Engineer: The target is a DinB family protein from Gemmatimonadota: MYTLPKDPRVTVIARELARVMAEYDAILDALPASAIDAAPEGQWSPVQIIWHLSKVQHWVMRGIEQGAAALPRMATIPPGPSSDRLLESIDRYPIRDRSRKVEAPEGIRPPRGLDLAGERARWKEGRAELLTLLERLGMQLTIVKATHPMFGPLDGWQFALFVARHEERHLDQLRELLASRG

The starting minibinder is: MSKIIEKFFKHFLAFLGVYLQLMKSGNKDEDEQVEVMRKELKEQGIDITKEEAKEAIALLEFFF

Co-folded model of the target and the binder:
Amino acid sequence: MYTLPKDPRVTVIARELARVMAEYDAILDALPASAIDAAPEGQWSPVQIIWHLSKVQHWVMRGIEQGAAALPRMATIPPGPSSDRLLESIDRYPIRDRSRKVEAPEGIRPPRGLDLAGERARWKEGRAELLTLLERLGMQLTIVKATHPMFGPLDGWQFALFVARHEERHLDQLRELLASRG
Amino acid sequence: MSKIIEKFFKHFLAFLGVYLQLMKSGNKDEDEQVEVMRKELKEQGIDITKEEAKEAIALLEFFF
């Protein structure tokens, strides 16, 4: 049995995702029990942040699956970005800029009483599913779009990288939360 | 409200992509953001009202 060669761009994305998760793990492994579900009014606790990461990762993955399912059978796949310039393709968007804050809409707030071990496991299970999807699609990610092909500014590579940058945005938030508590 | 939530998650990447472009542009005028979102989504075959666009932007800002 043989498998197709892994696209090096998938390796770049997997490396970014692994780096971000390791930074979270280091913080969460050291977190005292009293801090797991604690936050000032109007802010999310560490476990609520993890819950949110899982939700966003899930919806991005479902969107990539949906876009891939819409691809024509005989699609011509252009070269796309090179692996060494892949991060530039997402970093033009100020995803980590947290200067804007707005009131959260009703009904989408993270619940209270979440179990950190459970939420970390859910997040990691979703990560495995996402990585499996990216490996399966490979270079097809170049032509995966938000809707029918040829429309939308971002492709599957950029949507996958959004997951990493979004998690970094919330890593900044988590660090800020923990620093404010002393 | 429930219709925009269903459309939002059904077309999550389309909403996300438009919102990232709004962030990149730096446009902070709510009415302009709404019209850009409606126009961009209509080009992708997704038709939403002004109120639905306002709600979608709020959802995206919360998600971030």

Analyst: All structures and outcomes here are computed rather than measured, with scores taken at the predicted interface.

Engineer: What do L20->V and E43->K do to the binder? On helix 1, L20 packs against target Y93, I95, L154 and F162, while E43 on helix 2 grazes target F151.

Analyst: The mutant is inferior by the score. K43 stays marginal, V20 loses I95, and binder F63 loses its backbone hydrogen bond to target H166. Valine may be too short for this hydrophobic patch, though the mutations aren't separated.

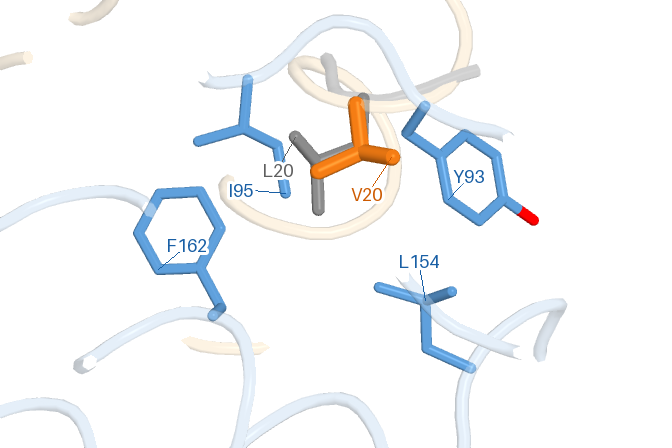
L20->V beside target Y93, I95, L154 and F162, with the old side chain gray, the new orange and the target blue. Only one of the repeated predictions is pictured each time, with dashes for its possible hydrogen bonds; the text follows the consensus of the predictions, so the two can differ.

Engineer: And F12->W with F64->Y? Binder F12 lies against target W59 and V60. The terminal F64 packs on target F162 and R169, and its backbone hydrogen-bonds to R169 and H170.

Analyst: They are expected to hurt badly. No reliable pose emerges; either enlarged ring might crowd its site.

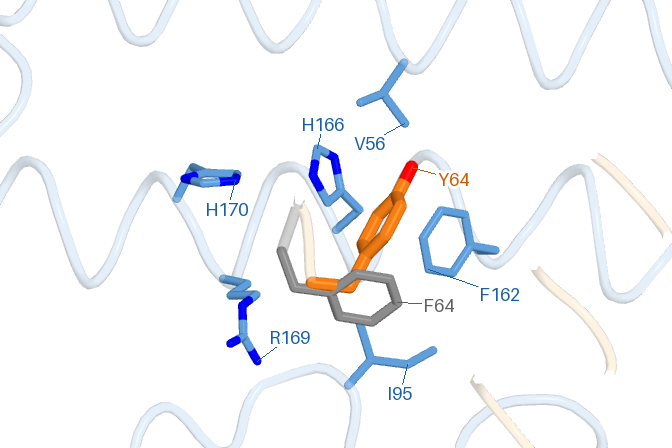
F64->Y, overlaid on the earlier pose, near target F162, H166, R169 and H170.

Engineer: What about F12->Q, at that same site, plus Q21->R? Binder Q21 rests on target P153.

Analyst: This is far inferior by the score, with no dependable placement. Glutamine may suit the greasy W59 and V60 surface poorly, but R21 could contribute too.

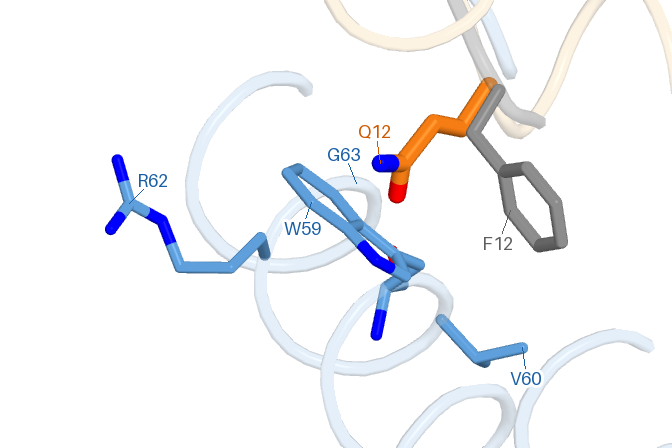
F12->Q, overlaid on the earlier pose, near target W59 and V60.

Engineer: Suppose the only mutation is F64->L, at the binder's end beside target F162 and R169.

Analyst: That is superior by the score and becomes the running best. L64 keeps F162 and the backbone hydrogen bonds, and packs on target H166 instead of R169. A smaller, flexible hydrophobe probably fits this corner more comfortably.

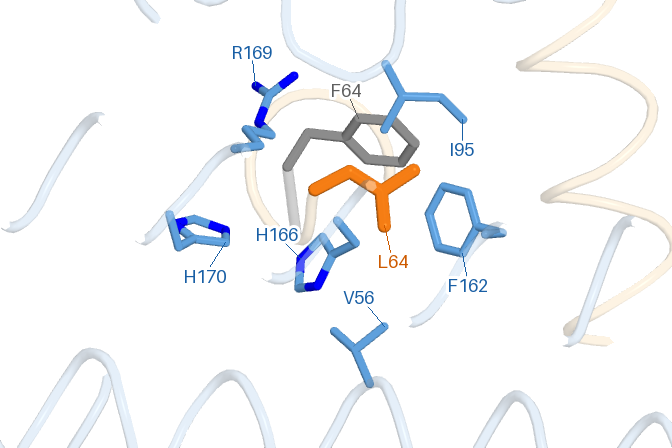
F64->L among target F162, H166, R169 and H170.

Engineer: Then Q44->N, A58->E and F63->V? Binder Q44 packs on target T147 and hydrogen-bonds to the A146 backbone. On helix 3, A58 skims target P105, while F63 packs on target H52, K55 and V56 and bonds to H52 through its backbone.

Analyst: They are expected to help, and all join the running best. N44 hydrogen-bonds to T147, and E58 brushes target V102. V63 packs on target V56 and W59 and adds a backbone bond to H166. Binder F62 also gains target P110, and L64 regains R169. Less bulk may let the tail settle, but the credit can't be divided.

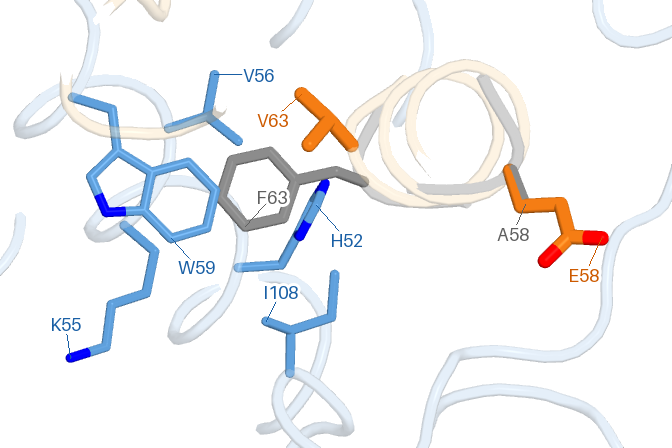
F63->V and A58->E, with target H52, K55, V56 and W59.

Engineer: How does L16->Y fare? Binder L16 sits against target F159 and F162.

Analyst: It is expected to hurt greatly, leaving no trustworthy pose. This spot likely lacks room for a ring or a partner for its hydroxyl.

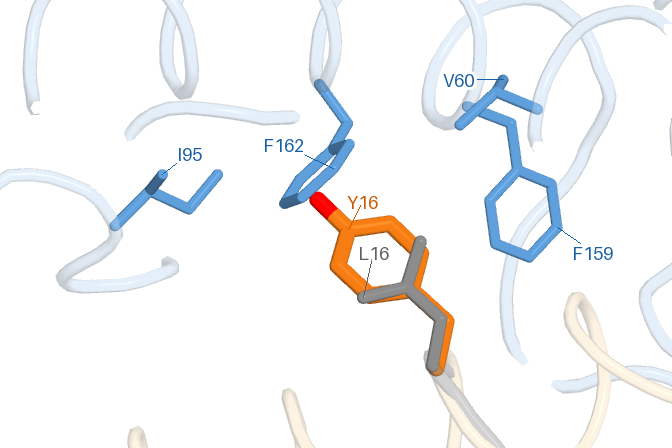
L16->Y, overlaid on the earlier pose, near target F159 and F162.

Engineer: Take F9->Y, L20->F and Q33->N. Binder F9 packs on target W59, L20 on Y93, I95 and F162, and Q33 just reaches R100.

Analyst: By the score, it is far inferior. Y9 adds target I108, F20 adds L154, and N33 has no lasting contact. Meanwhile binder E61 loses target V102, F62 loses P110 and V63 loses V56. Extra bulk on helix 1 may displace helix 3.

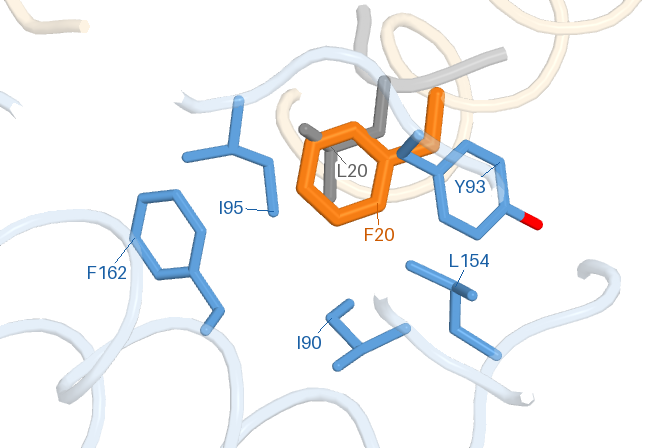
L20->F beside target Y93, I95, L154 and F162.

Engineer: What of L13->R, L16->I and F62->Q? Binder L13 nestles among target V60, G63, I64, A146 and F159, and L16 meets F159 and F162. Binder F62 covers target W44, A104, P105, I108 and P110.

Analyst: The combination is expected to hurt severely, and its pose is unreliable. Putting a charge in L13's nonpolar pocket is a plausible cause, though not an isolated one.

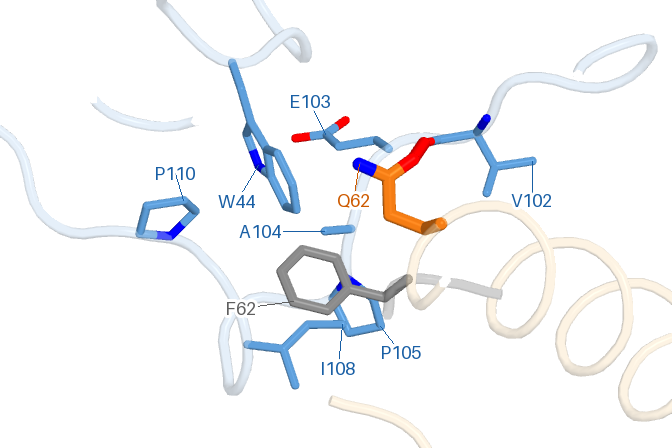
F62->Q near target W44, A104, P105, I108 and P110.

Engineer: And K10->D, S25->A and E61->K? Binder K10 grazes target Q66, and S25 has no regular partner. E61 forms a salt bridge with target R100 and packs on V102.

Analyst: The score is essentially level, so the running best stands. D10 still grazes Q66, while A25 and K61 hold no stable contact. The salt bridge seems dispensable, perhaps because water competes for it.

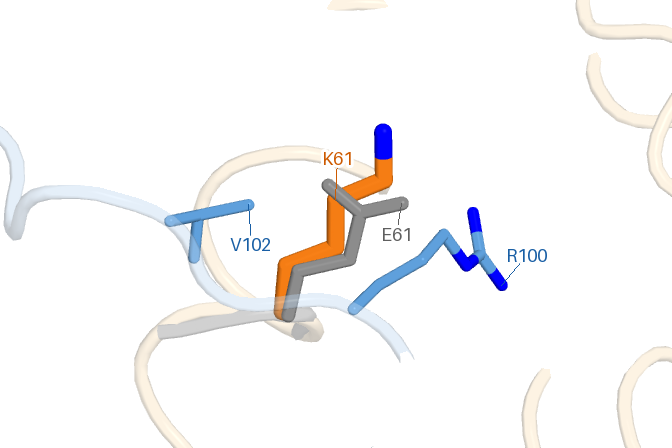
E61->K near target R100 and V102.

Engineer: How about Q21->W with V63->S? Binder Q21 touches target P153. V63 packs on target V56 and W59, with backbone bonds to H52 and H166.

Analyst: That mutant is inferior by the score. W21 moves to target F151, and S63 loses V56 and the H166 bond. Binder L64 trades target R169 for V56 and H166, and F62 loses W44 and P110. Serine may anchor the tail less well, though W21 could share the blame.

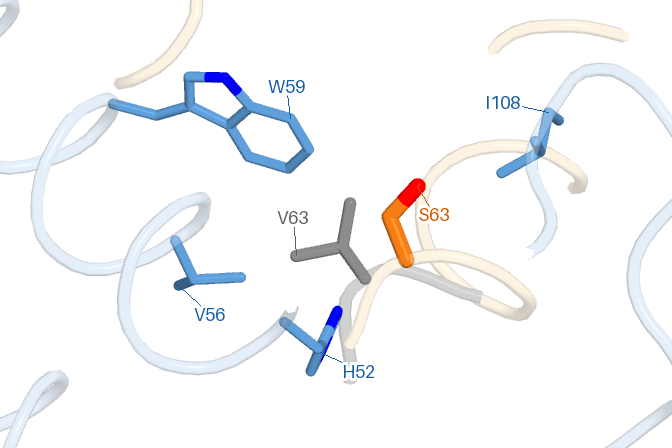
V63->S among target H52, V56 and W59.

Engineer: What happens with F9->E and F62->G? Binder F9 leans on target W59, and F62 spans W44, A104, P105, I108 and P110.

Analyst: The pair is superior by the score, and both enter the running best. E9 still packs on W59, now joined by binder F8. G62 makes only glancing contacts, but V63 gains a backbone bond to target H170. Glycine's flexibility may help seat the tail, although E9's share is unknown.

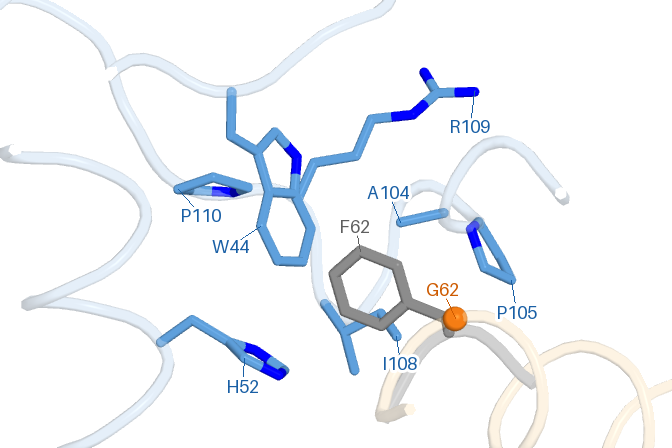
F62->G near target W44, H52, A104, P105 and I108.

Engineer: Consider L20->K, G62->F and L64->I. Binder L20 packs on target Y93, I95 and F162, and G62 skims the region around P105. L64 packs on target F162 and R169, with backbone bonds to R169 and H170.

Analyst: They are expected to hurt heavily, and no convincing pose remains. Earlier designs accommodate F62, so suspicion falls more on lysine's charge in a hydrophobic patch or isoleucine's branching at the terminus.

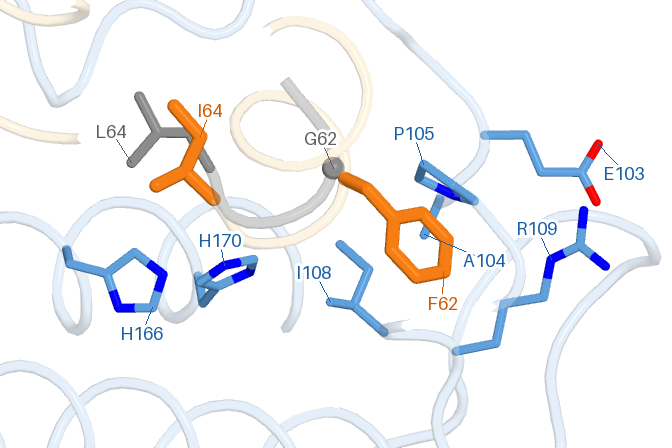
G62->F and L64->I, overlaid on the earlier pose, near target P105, I108, H166 and H170.

Engineer: And F12->Y, L13->E and L20->V? These binder residues face target W59 and V60, the pocket by I64 and F159, and the Y93 patch, respectively.

Analyst: The result is far inferior by the score, without a credible pose. An earlier mutant keeps its pose with V20, so burying E13's charge or Y12's hydroxyl seems the likelier trouble.

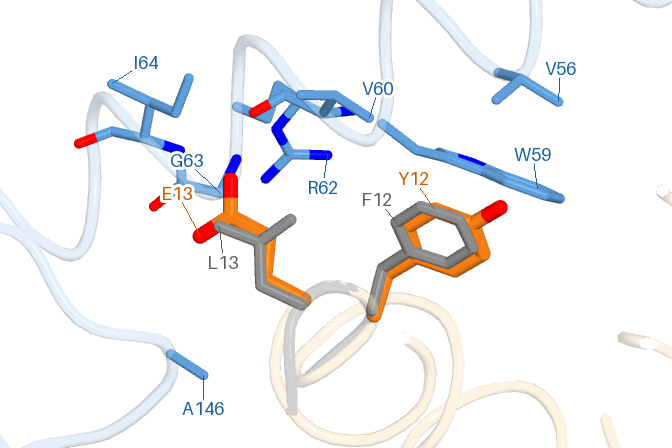
L13->E and F12->Y, overlaid on the earlier pose, near target W59, V60, I64 and A146.

Engineer: What about N44->K with E61->D? Binder N44 packs on and hydrogen-bonds to target T147, while E61 pairs with R100 and touches V102.

Analyst: This is expected to hurt a great deal, with the binder's placement left uncertain. Since position 61 tolerates lysine in an earlier mutant, replacing the compact N44 is the stronger suspect, though unproven.

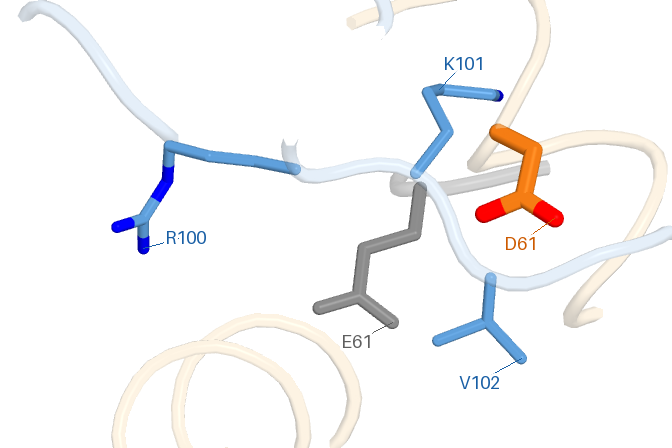
E61->D near target R100 and V102.

Engineer: How do M1->S, L20->W and M23->L compare? Binder M1 brushes target P105, L20 sits on Y93, I95 and F162, and M23 on P94.

Analyst: They are inferior by the score. S1 makes no consistent contact, L23 keeps P94, and W20 shifts to target I90, P94 and L154. Binder E9 gains a salt bridge to target K55, and F12 gains V56 and F162. However, binder Q21 loses its packing and hydrogen bond with target Y93, and K24 loses R92. Tryptophan's bulk may tilt helix 1.

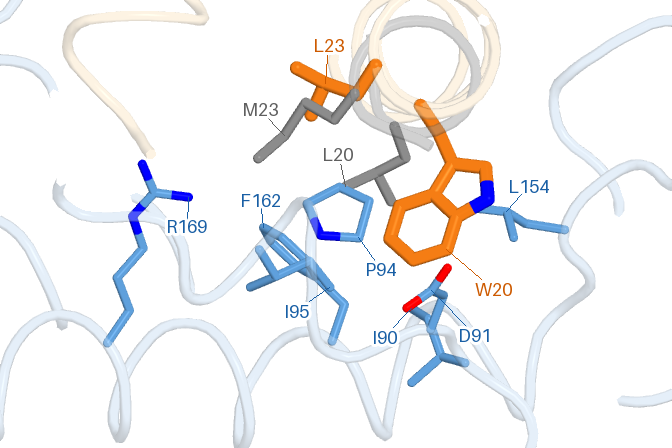
L20->W and M23->L near target I90, P94, I95 and L154.

Engineer: And F8->H, Q21->L and L64->A? Binder F8 packs on target W59, and Q21 touches P153 and hydrogen-bonds to Y93. L64 lies against target F162 and R169.

Analyst: The mutant is far inferior by the score, and no pose can be trusted. Each mutation plausibly removes something useful: a greasy ring, a hydrogen bond or terminal packing.

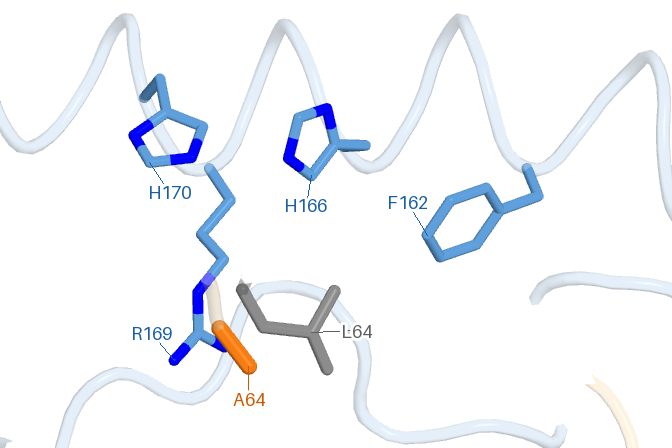
L64->A, overlaid on the earlier pose, near target F162, H166, R169 and H170.

Engineer: Which design is best overall?

Analyst: The one carrying F9->E, Q44->N, A58->E, F62->G, F63->V and F64->L. It is far superior to the start by the score, with a confidently predicted interface: MSKIIEKFEKHFLAFLGVYLQLMKSGNKDEDEQVEVMRKELKENGIDITKEEAKEAIELLEGVL

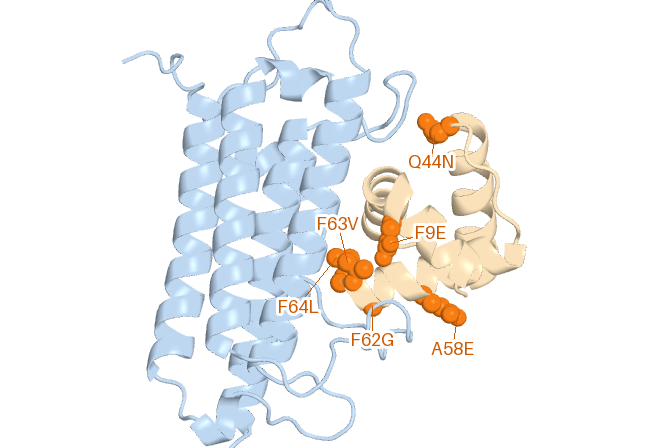
The final complex, with the target pale blue, the binder pale orange and side chains that differ from the start as orange spheres.

Engineer: What does this target want from a binder?

Analyst: The predictions favor a hydrophobic face on binder helix 1: F8 and F12 against target W59, L13 in the pocket by I64 and F159, and leucines at 16 and 20 against F162. Beside that face, they favor polar Q21 and N44, hydrogen-bonding to target Y93 and T147. They also favor a slim tail of G62, V63 and L64, whose backbone bonds to target H52, H166, R169 and H170. Binder E61's salt bridge appears optional.

Avoid tyrosine at binder position 16. With less certainty, since these mutations come in groups, avoid charges at 13 and 20, larger or more polar replacements at 12, rings at 20, lysine at 44, and cutting 63 or 64 down to serine or alanine.